Nanobody variants against an AsnC family transcriptional regulator

The target is an AsnC family transcriptional regulator from Nocardiaceae.

Target sequence, possibly one domain of the protein: MGLRDSTETTAHDDGKDGPVVQAYVLIQTEVGKAAAIAATLSRITGVDSAEDVVGPYDVIARVGAPAEAALSDVVDDMKKVRGITRILTCQIAAPAAPTEN

Starting nanobody, numbered sequentially like the target: QVQLVESGGGLVQAGGSLRLSCAASGFTIPPVLMAWFRRAPGKEREFVAAILPSVDGTFYTDSVKGRFTISRDHAKNTVSLQMNSLRPEDTAVYYCAAYVEREGDDSDETKAYWGQGTRVTVSA

Predicted complex (target, then binder):
């Protein structure tokens, strides 16, 4: 789900319908394109932030969605941006971990 | 077998400091991202900080910027979280996580590994 509920029913404050599934997305770009690509990615619905960085990855983005299928759609939209040469998704979904303590 | 073991939690007064450590072992492919998350009582797990081991690039949630520092000891394969100027709202169980590229051609997906957590309590 790359789109937010457009009904304005929500007060809608960002916290109420906050993403259930989140990911960090590590991105390599063509040389010299990182800042422009980060700006473009930041405008995609579901991309909470994108910043150019120095290292083996050029842009790191934080992505959120209400469900895994919607998260996949956000990543697919990111892949359409020209100049991206590699993309890697690190999902922050809660694991099936033991209960607290 | 992959293991992540957190340590360093405890009870501290507001304004104090703690240093958490996460010892990682058993990885056949080095993680591409290591991170700290926390779960406060009655709340969902939230991101705190992450480090890209290859370049020591670091990221922080807004509420901890300037107070927390994530770092890595490459030789010991440990990740640490230095927590300064602690506040009662930092009270939580803190979890270490590591993300590994899947073998083969899974270049855009990762597998996540989690520790069992270490408890931090900050008293007013």
């Amino acid at each position: 789900m790359g789109l937010r509920d457009s009904t304005e029913t929500t007060a809608h404050d960002d916290g109420k319908d906050g993403p259930v599934v989140q990911a960090y997305v590590l991105i390599q770009t063509e040389v010299g394109k990182a800042a422009a690509i980060a700006a473009t990615l930041s405008r995609i619905t579901g991309v909470d932030s994108a910043e150019d960085v120095v290292g083996p990855y050029d842009v790191i983005a934080r992505v959120g969605a209400p469900a895994e299928a919607a998260l996949s759609d956000v990543v697919d939209d990111m892949k359409k941006v020209r100049g991206i040469t590699r993309i890697l998704t690190c999902q922050i979904a809660a694991p099936a971990a033991p209960t607290e303590n | 077998q992959v293991q992540l073991v957190e340590s360093g939690g405890g009870l501290v007064q507001a304004g104090g400091s703690l240093r958490l450590s996460c010892a990682a072992s058993g990885f056949t492919i080095p993680p591409v991202l290591m991170a700290w998350f926390r779960r406060a009582p009655g709340k969902e797990r939230e991101f705190v900080a992450a480090i890209l081991p290859s370049v020591d690039g670091t990221f922080y949630t807004d509420s901890v910027k300037g107070r927390f520092t994530i770092s890595r000891d490459h030789a010991k394969n440990t990740v640490s979280l230095q927590m300064n100027s602690l506040r009662p709202e930092d009270t939580a169980v803190y979890y270490c996580a590591a993300y590994v590229e899947r073998e083969g051609d899974d270049s855009d997906e990762t597998k996540a590994y989690w520790g069992q957590g270490t408890r931090v309590t900050v008293s007013a």

All structures and binding changes here are computational predictions, and none has been confirmed by measurement.

Round 1. Binder mutation Y99->A, in CDR3, gives a predicted loss of binding relative to the reference, meaning the best design so far, which here is the starting nanobody. Y99 rests against target strand residues C90, Q91 and I92 and hydrogen bonds to the Q91 backbone. The alanine variant has no reliable modelled pose, so its contacts are unknown, but a methyl group can supply neither the ring's surface nor its hydrogen bond.

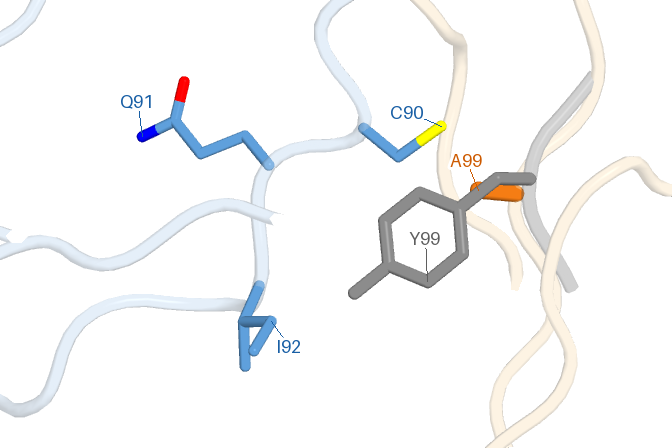
Y99->A beside target C90, Q91 and I92, with the old side chain gray, the new one orange and target residues blue. Dashes in these pictures mark polar contacts in a single prediction; only those that persist from model to model count as bonds in the text.

Round 2. Given Y99->V, the variant is expected to fall short of the reference in binding. Valine offers more hydrophobic surface than alanine, yet this complex cannot be placed with confidence either. A short, branched side chain probably cannot span target C90 to I92 as tyrosine does, and it has no hydroxyl to offer.

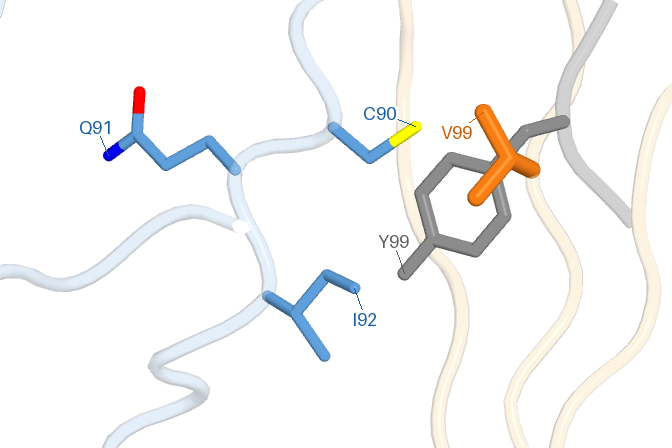
Y99->V with target C90, Q91 and I92.

Round 3. Next to the reference, the S107->D variant is predicted to bind about equally well. This CDR3 serine only grazes target R86, I87 and L88, and aspartate grazes L88 alone, forming no salt bridge with the nearby arginine. Binder R45 also loses its contact with target P95, at no evident net cost. The reference keeps S107.

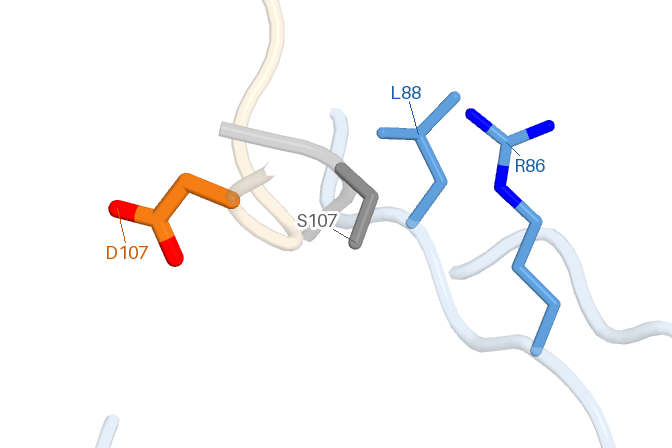
S107->D near target R86 and L88.

Round 4. For Y99->G, the computed result is a loss of binding relative to the reference. Glycine removes the whole side chain that lay along target C90, Q91 and I92, and no dependable pose emerges. Extra backbone flexibility may contribute, but the missing tyrosine is the simpler explanation, since it covers alanine and valine too.

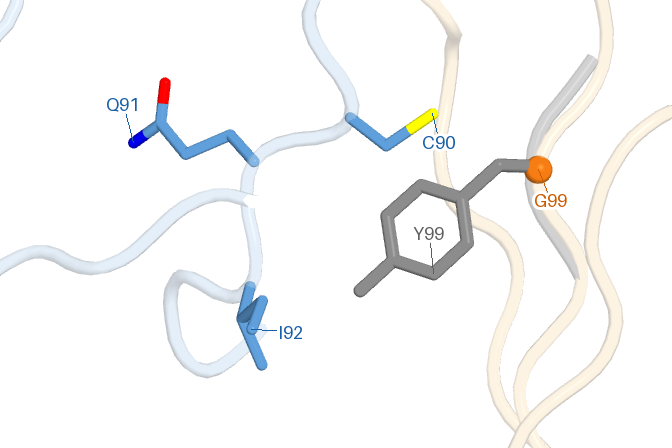
Y99->G laid onto the reference pose, with target C90, Q91 and I92.

Round 5. With L52->V, S54->A and E101->P together, the variant is expected to surpass the reference in binding. In CDR2, the smaller V52 keeps leucine's hydrophobic contacts with target L26 and I60, while A54 retains target P56 and adds target Y57. In CDR3, P101 still sits against target L88 but gives up glutamate's salt bridge to target R86, and binder R45 loses target P95. A methyl may suit the proline and aromatic rings better than a hydroxyl does, and P101 may stiffen its loop, but no single mutation can take the credit. All three enter the reference.

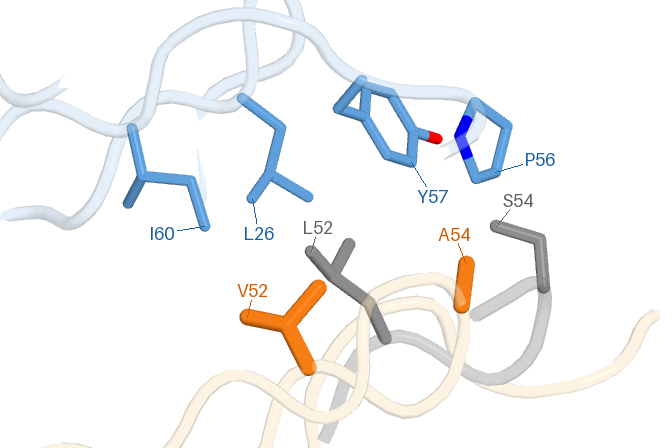
L52->V and S54->A with target L26, P56, Y57 and I60.

Round 6. Compared with this new reference, the A112->V variant is predicted to bind better. A112, in CDR3, has no steady target contact, and valine only brushes the target's terminal N101. Meanwhile binder T110 loses its packing against target T89 and C90, along with its backbone-to-backbone hydrogen bond to T89. The contacts do not explain the gain, though an effect on loop shape is possible. V112 is carried forward.

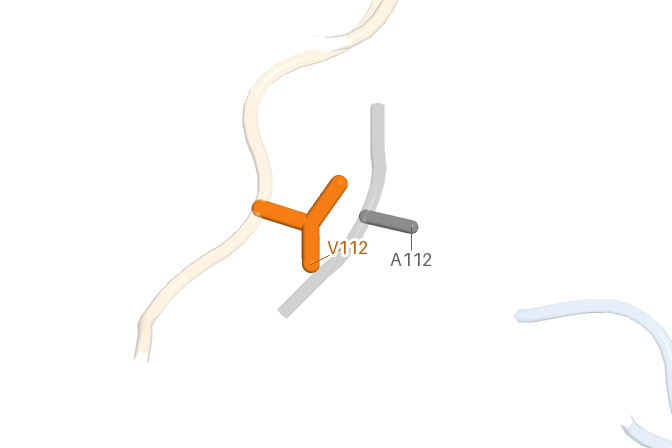
A112->V, with no target residue close enough to draw.

Round 7. Examining L33->K for binding gives a large predicted loss relative to the reference. L33, in CDR1, lies against target Y24 and C90, and the lysine variant yields no trustworthy pose. Those partners offer a largely nonpolar surface, so the likely problem is burying a charge where nothing compensates for it.

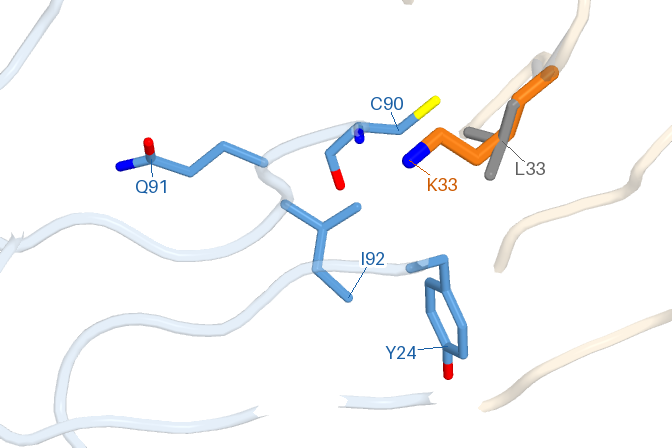
L33->K laid onto the reference pose, with target Y24, C90, Q91 and I92.

Round 8. Given Y99->D, D108->Y and T110->N, binding is expected to fall far short of the reference. All three original CDR3 residues hydrogen bond to the target backbone, Y99 at Q91 and the other two at T89. D108 also contacts target I87 and forms a salt bridge with target K79, which tyrosine cannot do. The variant has no reliable pose, and the damage cannot be divided among the mutations.

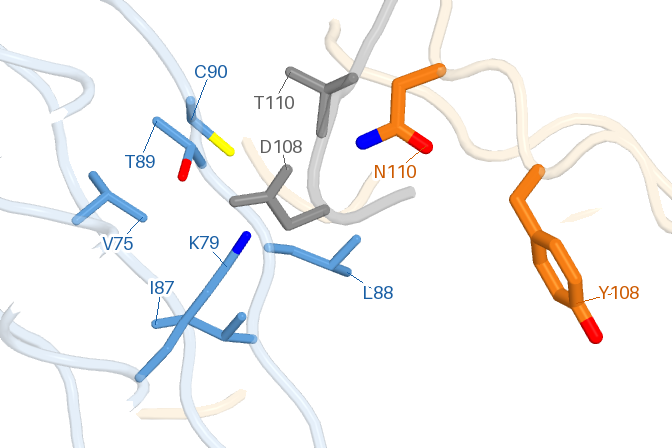
D108->Y and T110->N laid onto the reference pose, with target V75, K79 and I87 to C90.

Round 9. Next to the reference, the V112->F variant is modelled as binding far worse. Valine's faint touch on target N101 gives way to no steady contact for phenylalanine. Elsewhere, binder V32 gains packing against target L88 and binder T110 against target C90, so the contacts do not account for the loss. Perhaps the loop accommodates a modest increase over alanine here but not an aromatic ring.

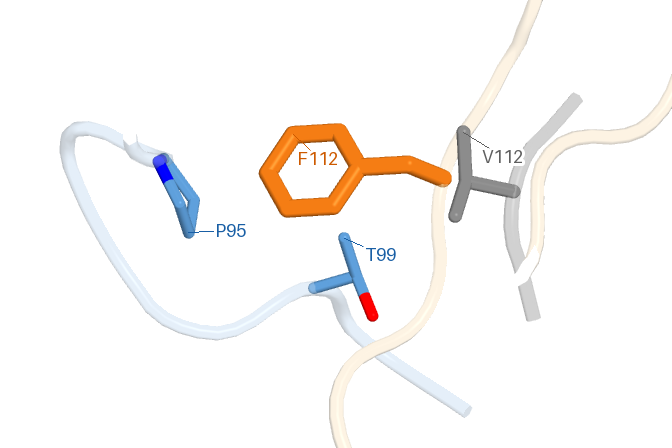
V112->F near target P95 and T99.

Round 10. For V52->I, Y99->A and E109->Q, the computed result is a large loss of binding against the reference. Isoleucine is a conservative replacement for the valine facing target L26 and I60, and E109 only skims target L88 and T89. No credible pose is available for the variant. Y99->A is the main suspect because it is unfavorable alone in round 1, although the other two may contribute.

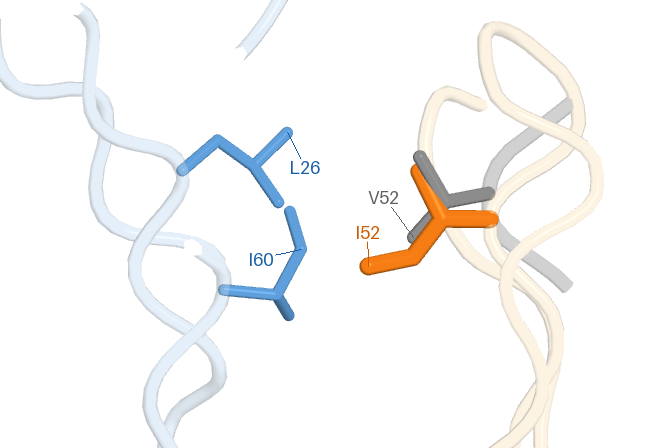
V52->I with target L26 and I60.

Round 11. With Y99->V, D108->F and E109->D, the variant is expected to bind far less well than the reference. E109->D keeps the charge at a marginal contact, but the other mutations remove the ring lying on target C90 and Q91 and the carboxylate paired with target K79. The binding geometry is uncertain. Either removal could matter, and the added hydrophobic bulk at 108 brings no apparent rescue.

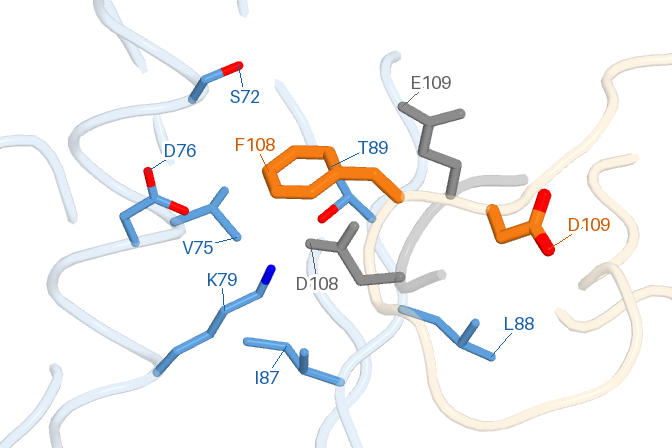
D108->F and E109->D laid onto the reference pose, with target residues including K79, I87, L88 and T89.

Round 12. Against the reference, the variant carrying L33->G, V52->K and A54->L is predicted to bind far worse. It deletes the side chain facing target Y24 and C90, puts a charge where valine meets target L26 and I60, and enlarges the residue beside target P56. Each could disturb nonpolar packing, but with three mutations and no dependable pose, their effects cannot be separated.

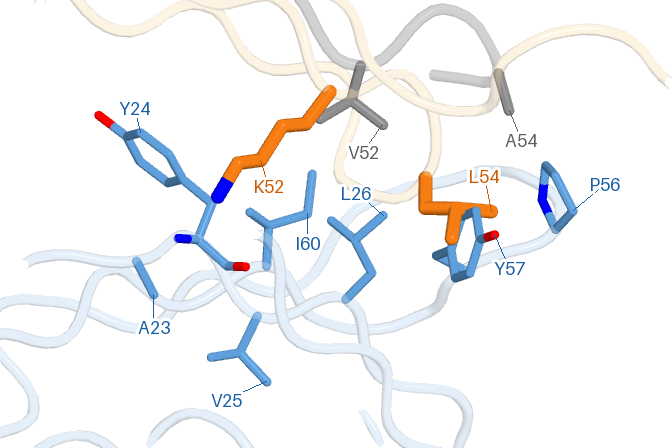
V52->K and A54->L laid onto the reference pose, with target residues including Y24, L26, P56, Y57 and I60.

Round 13. Evaluating L33->Y gives a large loss in predicted binding relative to the reference. Leucine fits against target Y24 and C90, whereas the tyrosine variant cannot be positioned reliably. Its longer, rigid side chain may crowd the site or bury a hydroxyl poorly. Together with the lysine result, this suggests that both the size and the nonpolar character of leucine matter.

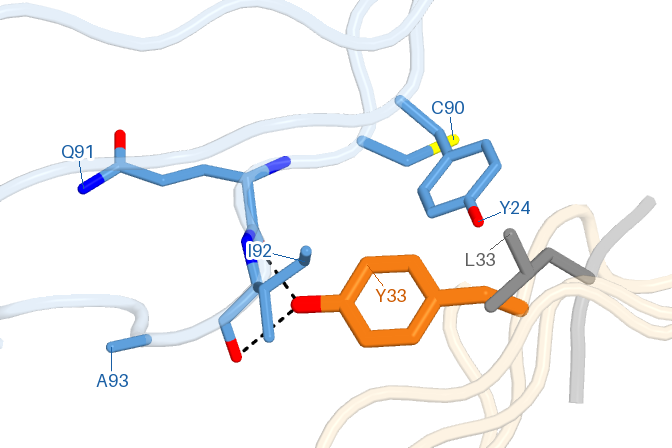
L33->Y with target Y24 and C90 to A93.

Round 14. Given L33->G, Y99->F and T110->N, the variant is expected to fall well below the reference in binding, a large loss. Phenylalanine keeps the ring at 99 but lacks the hydroxyl for the target Q91 backbone. Glycine removes leucine's packing surface, and asparagine changes a residue that hydrogen bonds to target T89. The pose is unresolved, and the accompanying mutations leave open whether phenylalanine alone would be tolerated.

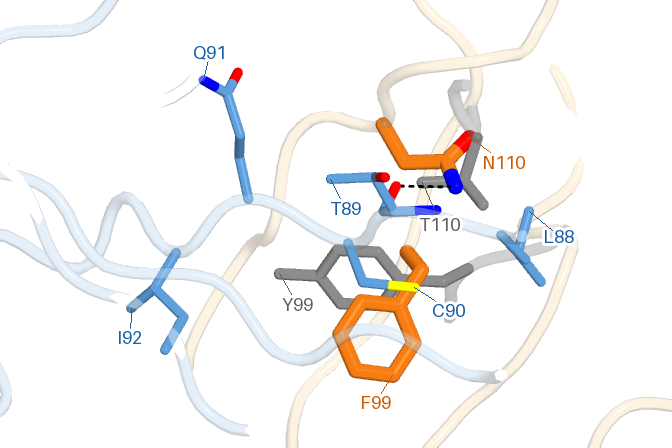
T110->N and Y99->F with target L88 to I92.

Round 15. Beside the reference, the Y99->I variant is predicted to bind far worse. Tyrosine covers target C90 and Q91 in the reference, while isoleucine gives no convincing pose. Being sizeable and hydrophobic therefore seems insufficient here. The site may need the flat ring, its reach, its hydrogen bond or some combination of them.

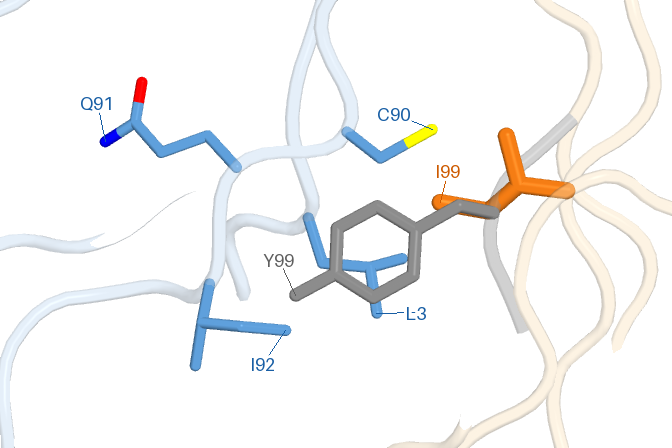
Y99->I with target L3, C90, Q91 and I92.

Round 16. For Y99->A, now made alone on the current reference, the computed result is a large loss of binding. As in round 1, the side chain that bonds to the target Q91 backbone is gone and the complex is poorly defined. The mutations accepted since then do not appear to make the tyrosine dispensable.

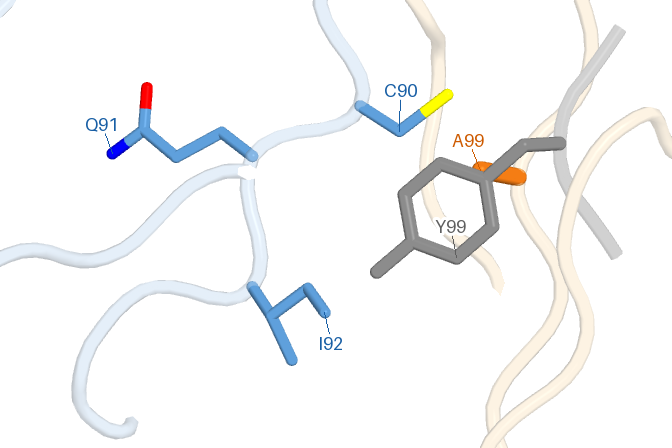
Y99->A beside target C90, Q91 and I92.

Round 17. With V52->W, binding is expected to fall short of the reference. Tryptophan keeps valine's contacts with target L26 and I60 and also reaches target V53. However, the pose shifts, and binder L33 and F47 both lose their packing against target Y24. The bulky ring seems to gain a local contact at the expense of the fit elsewhere, and V52 stays.

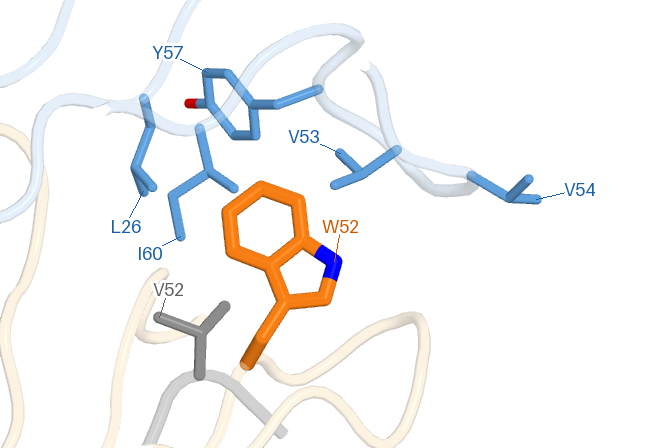
V52->W with target L26, V53, V54, Y57 and I60.

Round 18. Next to the current reference, the Y99->G variant is modelled as binding far worse. No side chain remains to cover target C90 and Q91 or to bond to the backbone there, and no reliable pose is found. This agrees in direction with round 4 and again suggests that tyrosine anchors CDR3 on this strand.

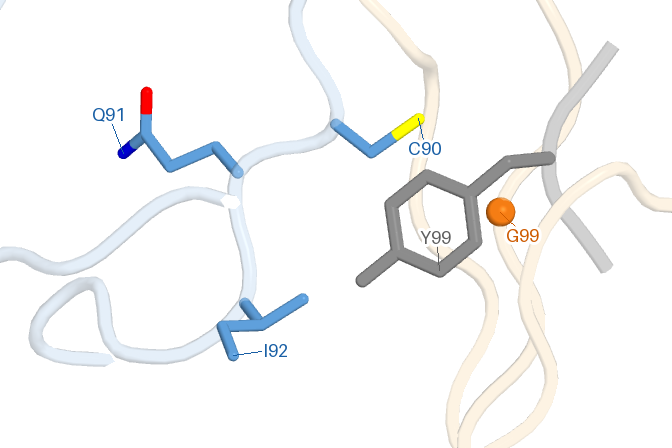
Y99->G with target C90, Q91 and I92.

Round 19. Examining G57->R gives a predicted gain in binding over the reference. Binder G57, in CDR2, has no steady contact, whereas arginine forms a salt bridge with target E51 and rests against target I60. It probably suits this spot because its charged tip can pair with the acid while its long stem covers nonpolar surface. R57 is kept.

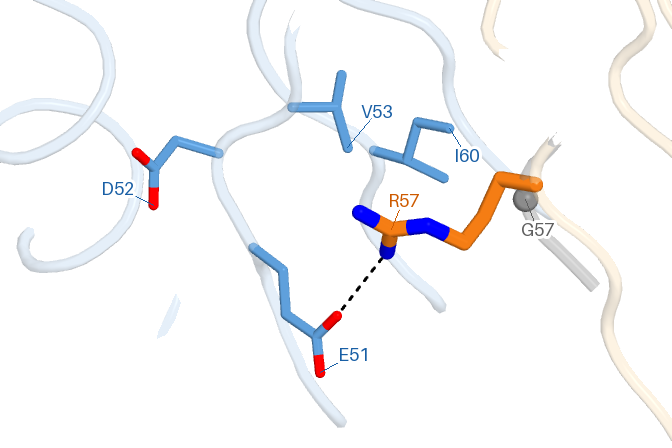
G57->R with target E51, D52, V53 and I60.

The best design overall is the round 19 variant, which carries L52->V, S54->A, G57->R, E101->P and A112->V. It is predicted to bind far better than the starting nanobody, and its interface is modelled with confidence.

Final sequence: QVQLVESGGGLVQAGGSLRLSCAASGFTIPPVLMAWFRRAPGKEREFVAAIVPAVDRTFYTDSVKGRFTISRDHAKNTVSLQMNSLRPEDTAVYYCAAYVPREGDDSDETKVYWGQGTRVTVSA

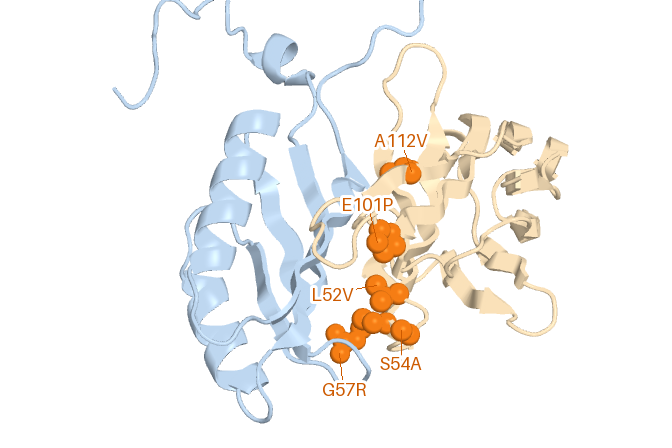
The whole final complex, with the target pale blue, the binder pale orange and side chains that differ from the start as orange spheres.

The predictions favor a binder whose CDR3 both packs against and hydrogen bonds to the target strand from I87 to I92. Tyrosine at binder 99 has the strongest support, since alanine, glycine, valine and isoleucine each do worse as single mutations. Binder D108 and T110 bond to the target T89 backbone, and D108 pairs with target K79. Both are sensible to retain, though they are changed only alongside Y99.

Over the nonpolar surface formed by target Y24, L26, I60 and C90, the predictions favor moderately sized aliphatic residues: leucine at binder 33 and valine at 52. Binder V32, F47 and F59 add packing there, and binder F37 and F47 meet target I92. V52, A54 and P101 are supported as a group, while arginine at binder 57, facing target E51, and valine at binder 112 each help on their own, the latter without a clear contact to explain it.

The changes to avoid, on these predictions, are small or aliphatic replacements for binder Y99, lysine or tyrosine at 33, tryptophan at 52 and phenylalanine at 112. This target appears to want close-fitting nonpolar side chains on its hydrophobic surface, with charged ones placed where an opposite charge can meet them.